Scientist: What is the target, and what do we start from?

Colleague: The target is an MPN domain-containing protein from Bacteria, possibly just one domain of it. The binder is a 94-residue minibinder. Everything said here about structure and binding is computed, not measured in an experiment.

Target sequence: MRELVVGYRSLRNSDGRVVDVPAVALNNPRNAAAVLGPLVADQAVEVFGVACLSTKHRLLTWHVLSRGTRDSTPVSLPDVFLPACLTPGATGVMVVHNHPSGDPTPSPDDARLTLRLCAAADVLDIALLDHLIVGDEGRYFSFHESGQFTKRT
Starting binder sequence: GEESLRRLERQFDQLIASLLARNAEKMPHWTERDRERFVALIQETIDLLVRQAKAAGGGLDERKEALGREYKERARAAVEAKVREQRRLHAARQ

Predicted structure:
């Protein structure tokens, strides 16, 4: 498992190579999926990560929170927001995970998690900008894009 | 060793300071439920940091646990004090 230290560092993929992340703003679901999707795509297991963003929606850090089924090691609310709390300049997060099946349609558990994350975001004053689910062949689902989600910017 | 404990202390201090600063202007308008939810999330995050510090090794697990318990109480006190101060400042502006 690759782990990123909270702060400003180059990302590394599963084989240890440095990944250049574009310095563009992730200000819409398509751009966010294009940049963040490859970080979880094509995995044999579910990979759940969080991106910490600046007020201008620039990617500051990326963190893998779990690998494998969430039922055995579920993602907790503190796991999602801790990196943003410790990253200077971070005002928001996006959460991203894949479905190994290739179908990005959210499950009931995905929807319930999103509601809990929204509530925690309000309490912590850290914007939850989107929840992205990555499938195969470039497909993705965005809770923000689908209208199931009130984003704070 | 002792370095891992000091690192954990710095993480706790940074966590609490950051969250108090982010939320200061909202605090005069918080209900008691809002305050308790805020404290609960900070305390859960402290527990997470303790688990991470223990997983990172270096021993002293019982002291790391004790430090976490101490800081959960400190976090509650710090939030309560900050809310009182922000309400006082808000009232002075009225």
């Amino acid at each position: 498992m690759r782990e990123l230290v909270v702060g400003y560092r180059s990302l590394r993929n599963s084989d240890g190579r440095v990944v250049d992340v574009p310095a563009v703003a992730l200000n819409n679901p398509r751009n966010a999926a294009a940049v963040l999707g490859p970080l979880v795509a094509d995995q044999a297991v579910e990979v759940f990560g969080v991106a910490c963003l600046s007020t201008k929606h620039r990617l500051l850090t990326w963190h893998v929170l779990s690998r494998g089924t969430r039922d055995s090691t579920p993602v907790s609310l503190p796991d999602v927001f801790l990196p943003a709390c410790l990253t200077p300049g971070a005002t928001g997060v996006m959460v991203v995970h894949n479905h190994p099946s290739g179908d990005p349609t959210p499950s009931p558990d995905d929807a319930r998690l999103t509601l809990r994350l929204c509530a925690a975001a309000d309490v912590l004053d850290i914007a939850l900008l989107d929840h992205l689910i990555v499938g195969d062949e470039g497909r993705y689902f965005s809770f923000h894009e689908s209208g199931q989600f009130t984003k704070r910017t | 060793g002792e370095e891992s404990l000091r690192r954990l202390e710095r993480q706790f201090d940074q966590l609490i300071a950051s969250l108090l600063a982010r939320n200061a202007e909202k605090m005069p308008h918080w209900t008691e439920r809002d305050r308790e939810r805020f404290v609960a999330l900070i305390q859960e995050t402290i527990d997470l940091l303790v688990r991470q510090a223990k997983a990172a090794g270096g021993g002293l697990d019982e002291r790391k646990e004790a430090l976490g318990r101490e800081y959960k109480e400190r976090a509650r006190a710090a939030v309560e004090a900050k809310v009182r101060e922000q309400r006082r400042l808000h009232a002075a502006r009225q």

Scientist: Where on the target does the binder sit?

Colleague: Mostly on two helical stretches: Pro78 to Leu86, and Ala120 to Leu124. Ala90, Thr91, Asp125 and Ile126 lie at the edge. The surface is largely greasy, with acidic residues at its margins. Two binder helices cover it. On helix 1, Leu19 packs against target Cys85 and Leu124, while Gln14, Ser18, Arg22 and Asn23 hydrogen-bond to target backbone. On helix 2, Phe38, Leu41, Thr45, Leu48 and Leu49 face the target's helices.

Scientist: The first step pairs two helix 1 mutations, Gln14Val and Lys26Tyr. How do they fare?

Colleague: Predicted binding is much weaker, so the template stays as it is. Gln14 hydrogen-bonds to the backbone of target Leu86 and packs on it; Lys26 forms a salt bridge with target Asp125. Neither Val nor Tyr can replace those polar and charged roles, which may be the reason. The variant has no reliable modelled pose, and the pair can't be separated.

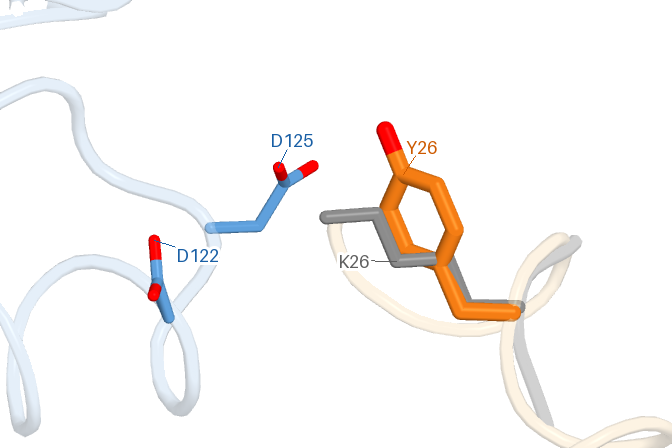
Lys26Tyr, laid onto the earlier design's pose, with the old side chain gray, the new one orange and target residues Asp122 and Asp125 blue. The close-ups each come from a single predicted structure, whose polar contacts are dashed; only those that persist from model to model count as bonds in the text.

Scientist: Next is Leu19Ala, also on helix 1. What does trimming that side chain do?

Colleague: It makes predicted binding weaker, and the template is kept. Leu19 packs on target Cys85 and Leu124. Ala is much smaller, so it probably leaves that greasy contact underfilled, though the variant's pose is too uncertain to show it.

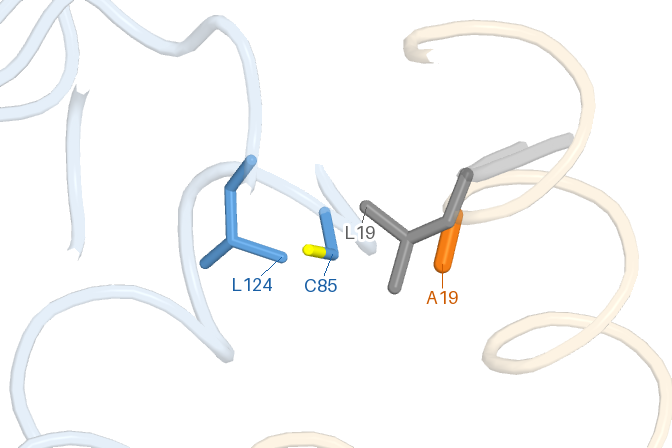
Leu19Ala, with target residues Cys85 and Leu124.

Scientist: Then Arg22Lys, which keeps the positive charge. Does charge suffice?

Colleague: Apparently not: predicted binding is weaker and the template is unchanged. Arg22 hydrogen-bonds to the backbone of target Ala84 and Ala90 and packs on Ile126. Lys has fewer hydrogen-bonding groups, so it may not cover both partners. No dependable pose exists to check that.

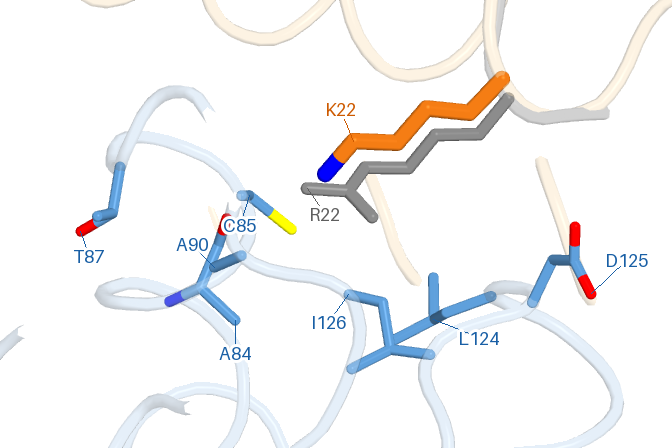
Arg22Lys, laid onto the earlier design's pose, near target residues Ala84, Ala90 and Ile126.

Scientist: The following step moves to helix 2, with Phe38His and Gln52Arg together. What is the result?

Colleague: Weaker predicted binding, so neither mutation is carried forward. Phe38 packs on target Val123 and Leu124, whereas Gln52 only grazes Leu82. His is more polar than Phe and plausibly suits that greasy patch less well, but the two changes came together and the variant's pose isn't trustworthy.

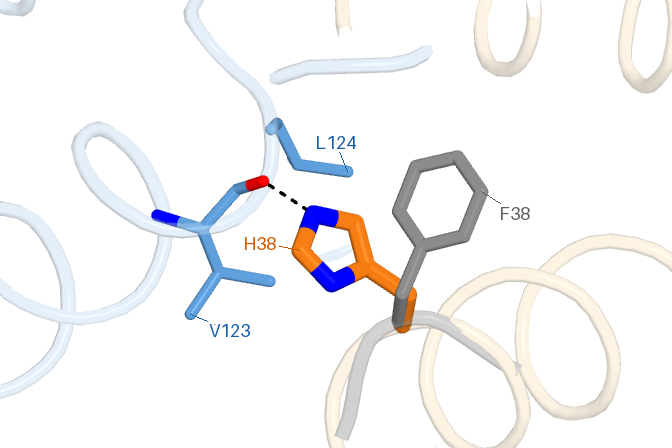
Phe38His, with target residues Val123 and Leu124.

Scientist: Now Thr45Leu on helix 2, with Leu60Gln in a loop. Where does that pair land?

Colleague: Predicted binding is much stronger, and both mutations enter the template. Residue 45 packs on target Pro78 and Leu82 before and after, but Leu offers more greasy surface than Thr, a likely contribution. Residue 60 has no steady target contact either way. That points towards position 45 without proving it.

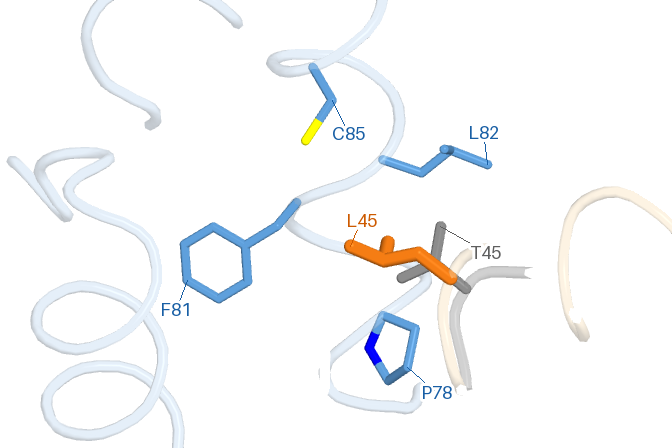
Thr45Leu, with target residues Pro78, Phe81, Leu82 and Cys85.

Scientist: With Leu45 and Gln60 in place, the next mutation is Arg37Glu, a full charge reversal. Does it matter?

Colleague: Hardly: predicted binding is about the same, and the template keeps Arg37. Arg packs on target Val123, and Glu touches it only lightly. Val123 is uncharged, so it gives neither charge a partner, which may be why the swap costs so little.

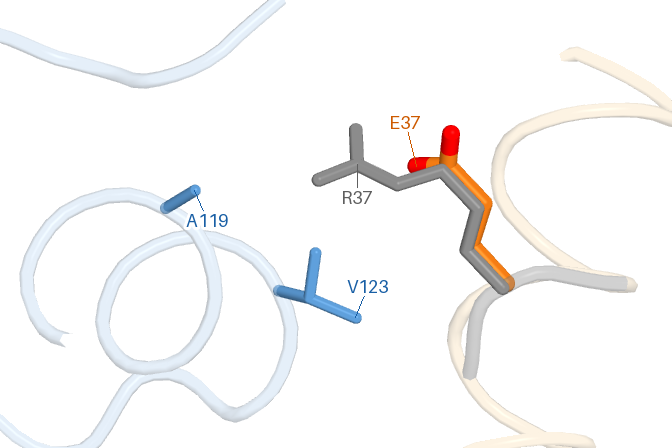
Arg37Glu, with target residues Ala119 and Val123.

Scientist: Two Tyr mutations come together next, Ser18Tyr on helix 1 and Leu49Tyr on helix 2. What do the predictions say?

Colleague: Much weaker predicted binding, and the template stands. The contacts alone would suggest otherwise. In the current template Ser18 only brushes target Cys85; Tyr18 packs on Ala84, Cys85 and Ile126 and hydrogen-bonds to the backbone of Ala90. Tyr49 keeps Leu82 and adds Leu86. However, Arg22 is displaced: it loses Ala90 and Ile126 and turns to Thr91 and Asp125. Two bulky side chains may disturb the fit, but which one is responsible stays open.

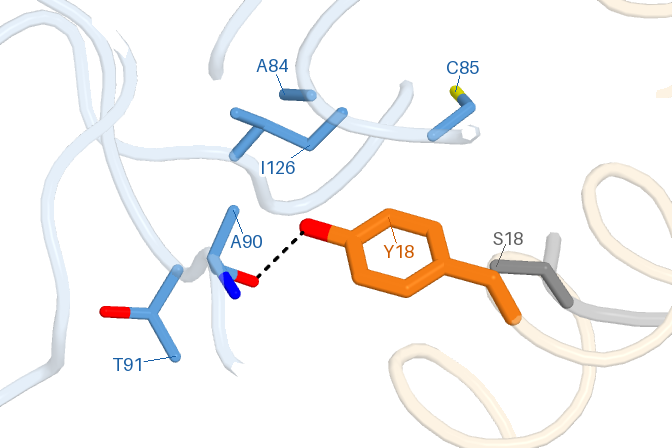
Ser18Tyr, with target residues Ala84, Cys85, Ala90, Thr91 and Ile126.

Scientist: Phe12Tyr is next on helix 1. It adds one hydroxyl. What happens?

Colleague: Predicted binding is stronger, and Tyr12 joins the template. Neither Phe nor Tyr at 12 has a steady target contact, so any effect must be indirect. Elsewhere, Gln11 now packs on target Leu86, and Leu45 reaches Leu124 as well. Why the hydroxyl would bring that about isn't clear from the contacts.

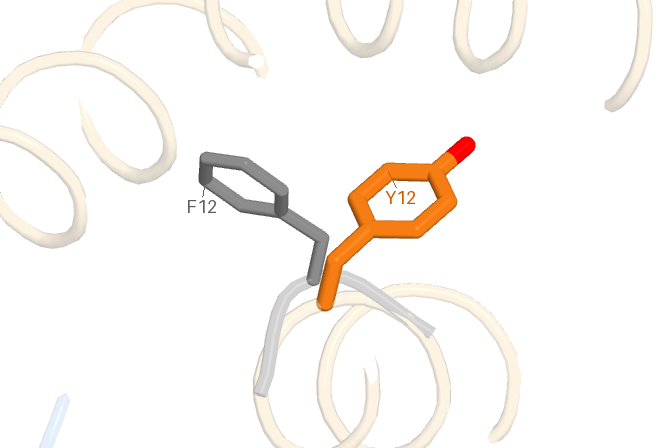
Phe12Tyr, with no target residue close enough to be drawn.

Scientist: Back to position 38, this time with Phe38Leu alone. Does a different greasy side chain do the job?

Colleague: No, predicted binding is much weaker and Phe38 stays in the template. Leu38 only skims target Val123 and Leu124, where Phe packs firmly. Nearby contacts go too: Gln11 with Leu86, Leu41 with Ala120, and Leu45 with Leu124. Leu is smaller and lacks the aromatic ring, so it probably fills this spot poorly.

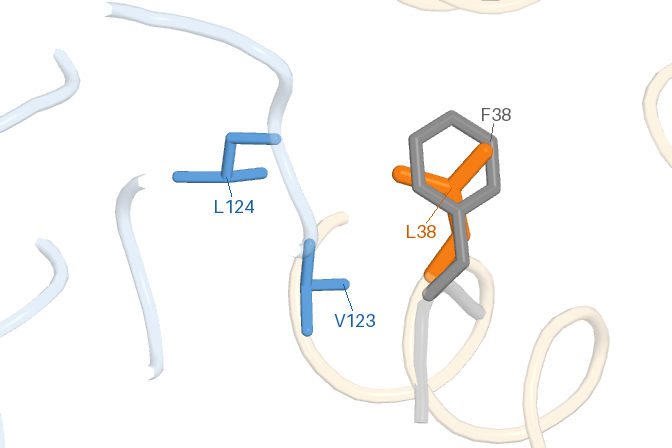
Phe38Leu, with target residues Val123 and Leu124.

Scientist: What about Gln60Gly, out in the loop?

Colleague: Predicted binding is practically unchanged, and Gln60 remains. Neither residue steadily meets the target, which fits the flat result.

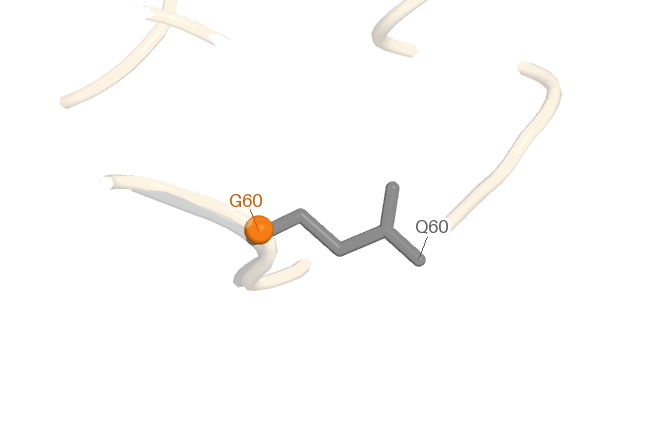
Gln60Gly, with no target residue close enough to be drawn.

Scientist: Leu48Ala then shortens a helix 2 side chain that does meet the target. How does it compare?

Colleague: It comes out level with the template in predicted binding, so Leu48 is retained. Leu packs on target Pro78, Asp79 and Leu82, while Ala barely reaches them. Losing that much contact at no evident cost suggests that this packing adds little; the contacts don't say why.

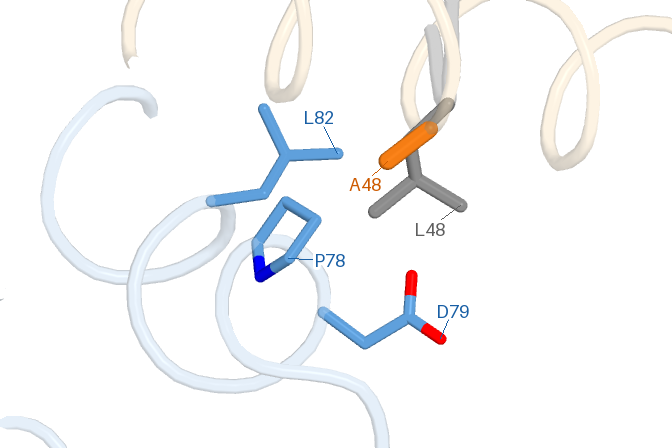
Leu48Ala, with target residues Pro78, Asp79 and Leu82.

Scientist: The next step combines Gln11Tyr on helix 1 with Arg37His on helix 2. What is the outcome?

Colleague: Predicted binding is much weaker, and the template doesn't move. Gln11 packs on target Leu86 and Arg37 on Val123. Tyr is far bulkier than Gln and may not fit beside Leu86, but with no solid pose and two mutations at once, that remains a guess.

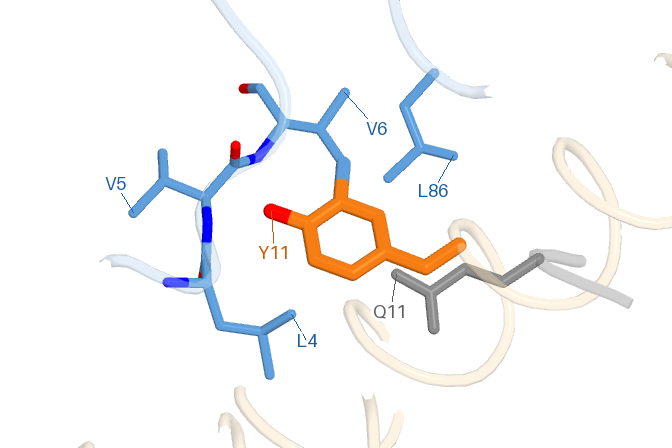
Gln11Tyr, with target residues Leu4, Val5, Val6 and Leu86.

Scientist: Another pair follows: Asn23His on helix 1 and Leu41Phe on helix 2. Any better or worse?

Colleague: Much weaker in predicted binding, so both original residues stay. Asn23 hydrogen-bonds to the backbone of target Leu124; Leu41 packs on Ala120, Val123 and Leu124. Both replacements are larger, which may crowd an already filled interface. The pose is unreliable, and blame can't be divided between them.

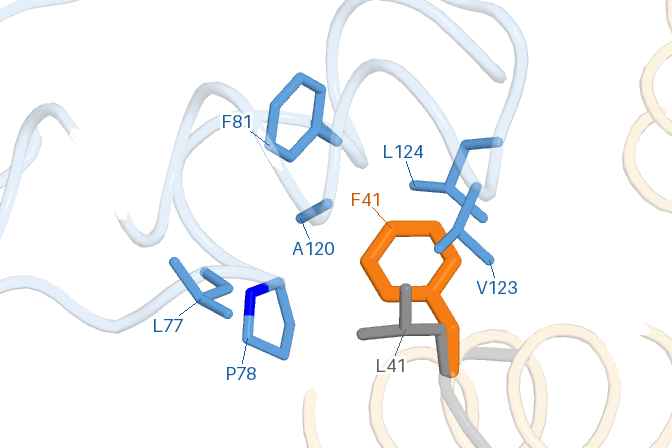
Leu41Phe, laid onto the earlier design's pose, near target residues Ala120, Val123 and Leu124.

Scientist: Position 45 returns with Leu45Asp. What does a negative charge do there?

Colleague: It leaves predicted binding much weaker, and the template keeps Leu45. That Leu packs on target Pro78, Leu82 and Leu124. Asp is charged and short, a poor match for greasy neighbors, which likely explains the drop even though no firm pose emerges.

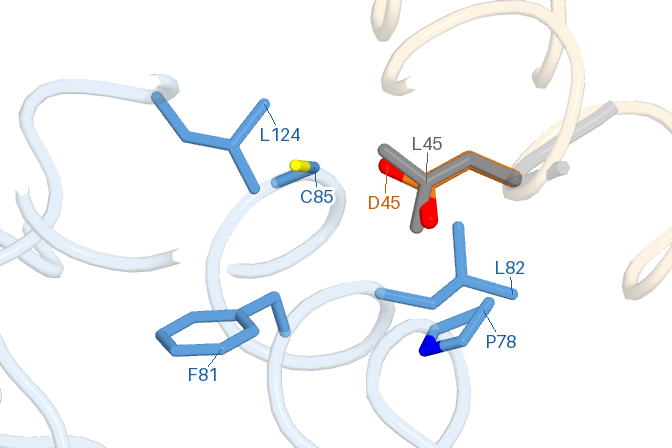
Leu45Asp, laid onto the earlier design's pose, near target residues Pro78, Leu82 and Leu124.

Scientist: And Arg37Leu, which removes the charge at 37 altogether?

Colleague: Predicted binding holds steady, and Arg37 stays in the template. Leu packs on target Val123 just as Arg does. Together with the Glu result, this suggests that charge at 37 matters little.

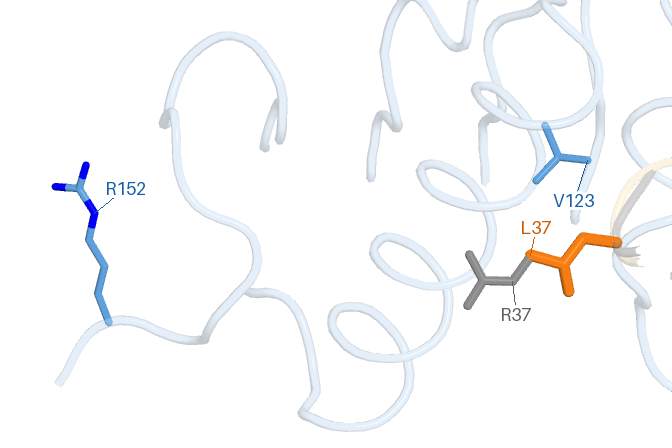
Arg37Leu, with target residues Val123 and Arg152.

Scientist: Lys26Arg is a swap between positive side chains. Is there a difference?

Colleague: None to speak of in predicted binding, and Lys26 is kept. Lys hydrogen-bonds to the backbone of target Asp122 and forms a salt bridge with Asp125. Arg retains both and adds a salt bridge with Asp122, plus packing on Asp125. The positive charge is preserved, which fits the level result, though the extra contacts bring no visible gain.

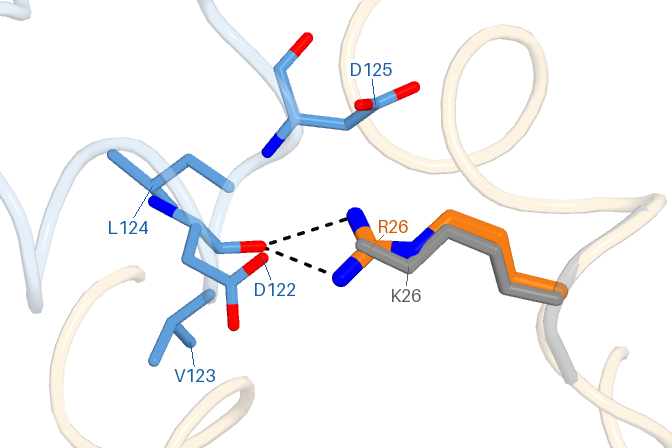
Lys26Arg, with target residues Asp122, Val123, Leu124 and Asp125.

Scientist: Then Gln11Met, a single mutation at 11. How does it do?

Colleague: Predicted binding is much weaker, so Gln11 stays. Met makes only slight contact with target Leu86, where Gln packs, and Leu45 loses Leu124. Met is greasier than Gln, yet that doesn't help beside a greasy Leu; the lost contacts fit the drop but don't explain why Met sits worse.

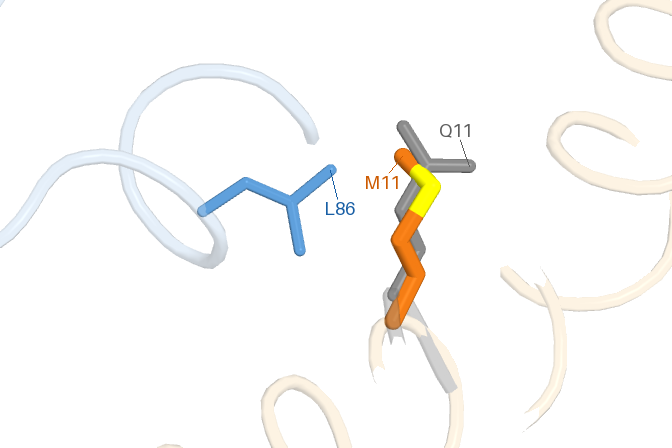
Gln11Met, with target residue Leu86.

Scientist: That was the last step. Which design comes out on top?

Colleague: The template as it now stands: the starting binder plus Thr45Leu, Leu60Gln and Phe12Tyr. Its predicted binding is much stronger than the start's, with a confident modelled interface.

Final binder sequence: GEESLRRLERQYDQLIASLLARNAEKMPHWTERDRERFVALIQELIDLLVRQAKAAGGGQDERKEALGREYKERARAAVEAKVREQRRLHAARQ

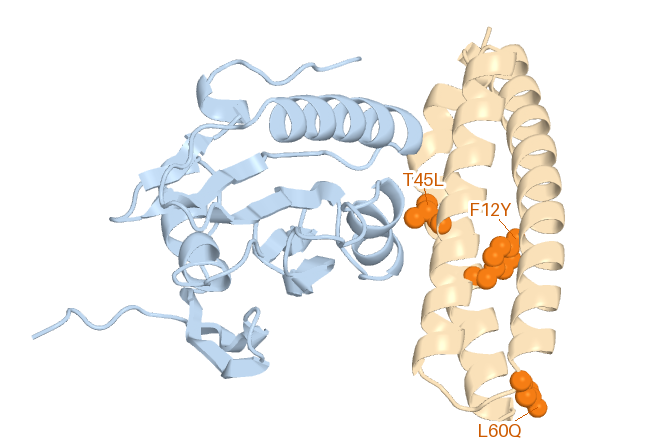
The whole final complex, with the target pale blue, the binder pale orange and the side chains that differ from the start shown as orange spheres.

Scientist: So what does this target want from a binder?

Colleague: The predictions favor a greasy core against its two helical stretches. At 45, facing Pro78, Leu82 and Leu124, they favor Leu and speak against Asp; Leu's advantage over Thr came alongside Leu60Gln. At 38, beside Val123 and Leu124, they favor Phe: Leu alone is much weaker, and His was weaker in a pair. Position 19 wants Leu rather than Ala, against Cys85 and Leu124.

Scientist: And the polar positions?

Colleague: Arg is favored over Lys at 22, where it meets the backbone of Ala90 and packs on Ile126. At 26, near Asp122 and Asp125, Lys and Arg serve equally; Tyr did badly, but only alongside Gln14Val. Keep Gln at 11, since Met alone is much weaker. Tyr at 12 helps without touching the target, for reasons that remain unclear.

Scientist: Where is there freedom, and what should be avoided?

Colleague: Position 37 accepts Arg, Glu or Leu, 48 accepts Ala, and 60 accepts Gly, all with little predicted change. Avoid charge in the greasy core and lost volume at 19 and 38. Be wary of added bulk at 11, 18, 23, 41 and 49, though those larger residues were only tried in pairs, so no single one is proven harmful.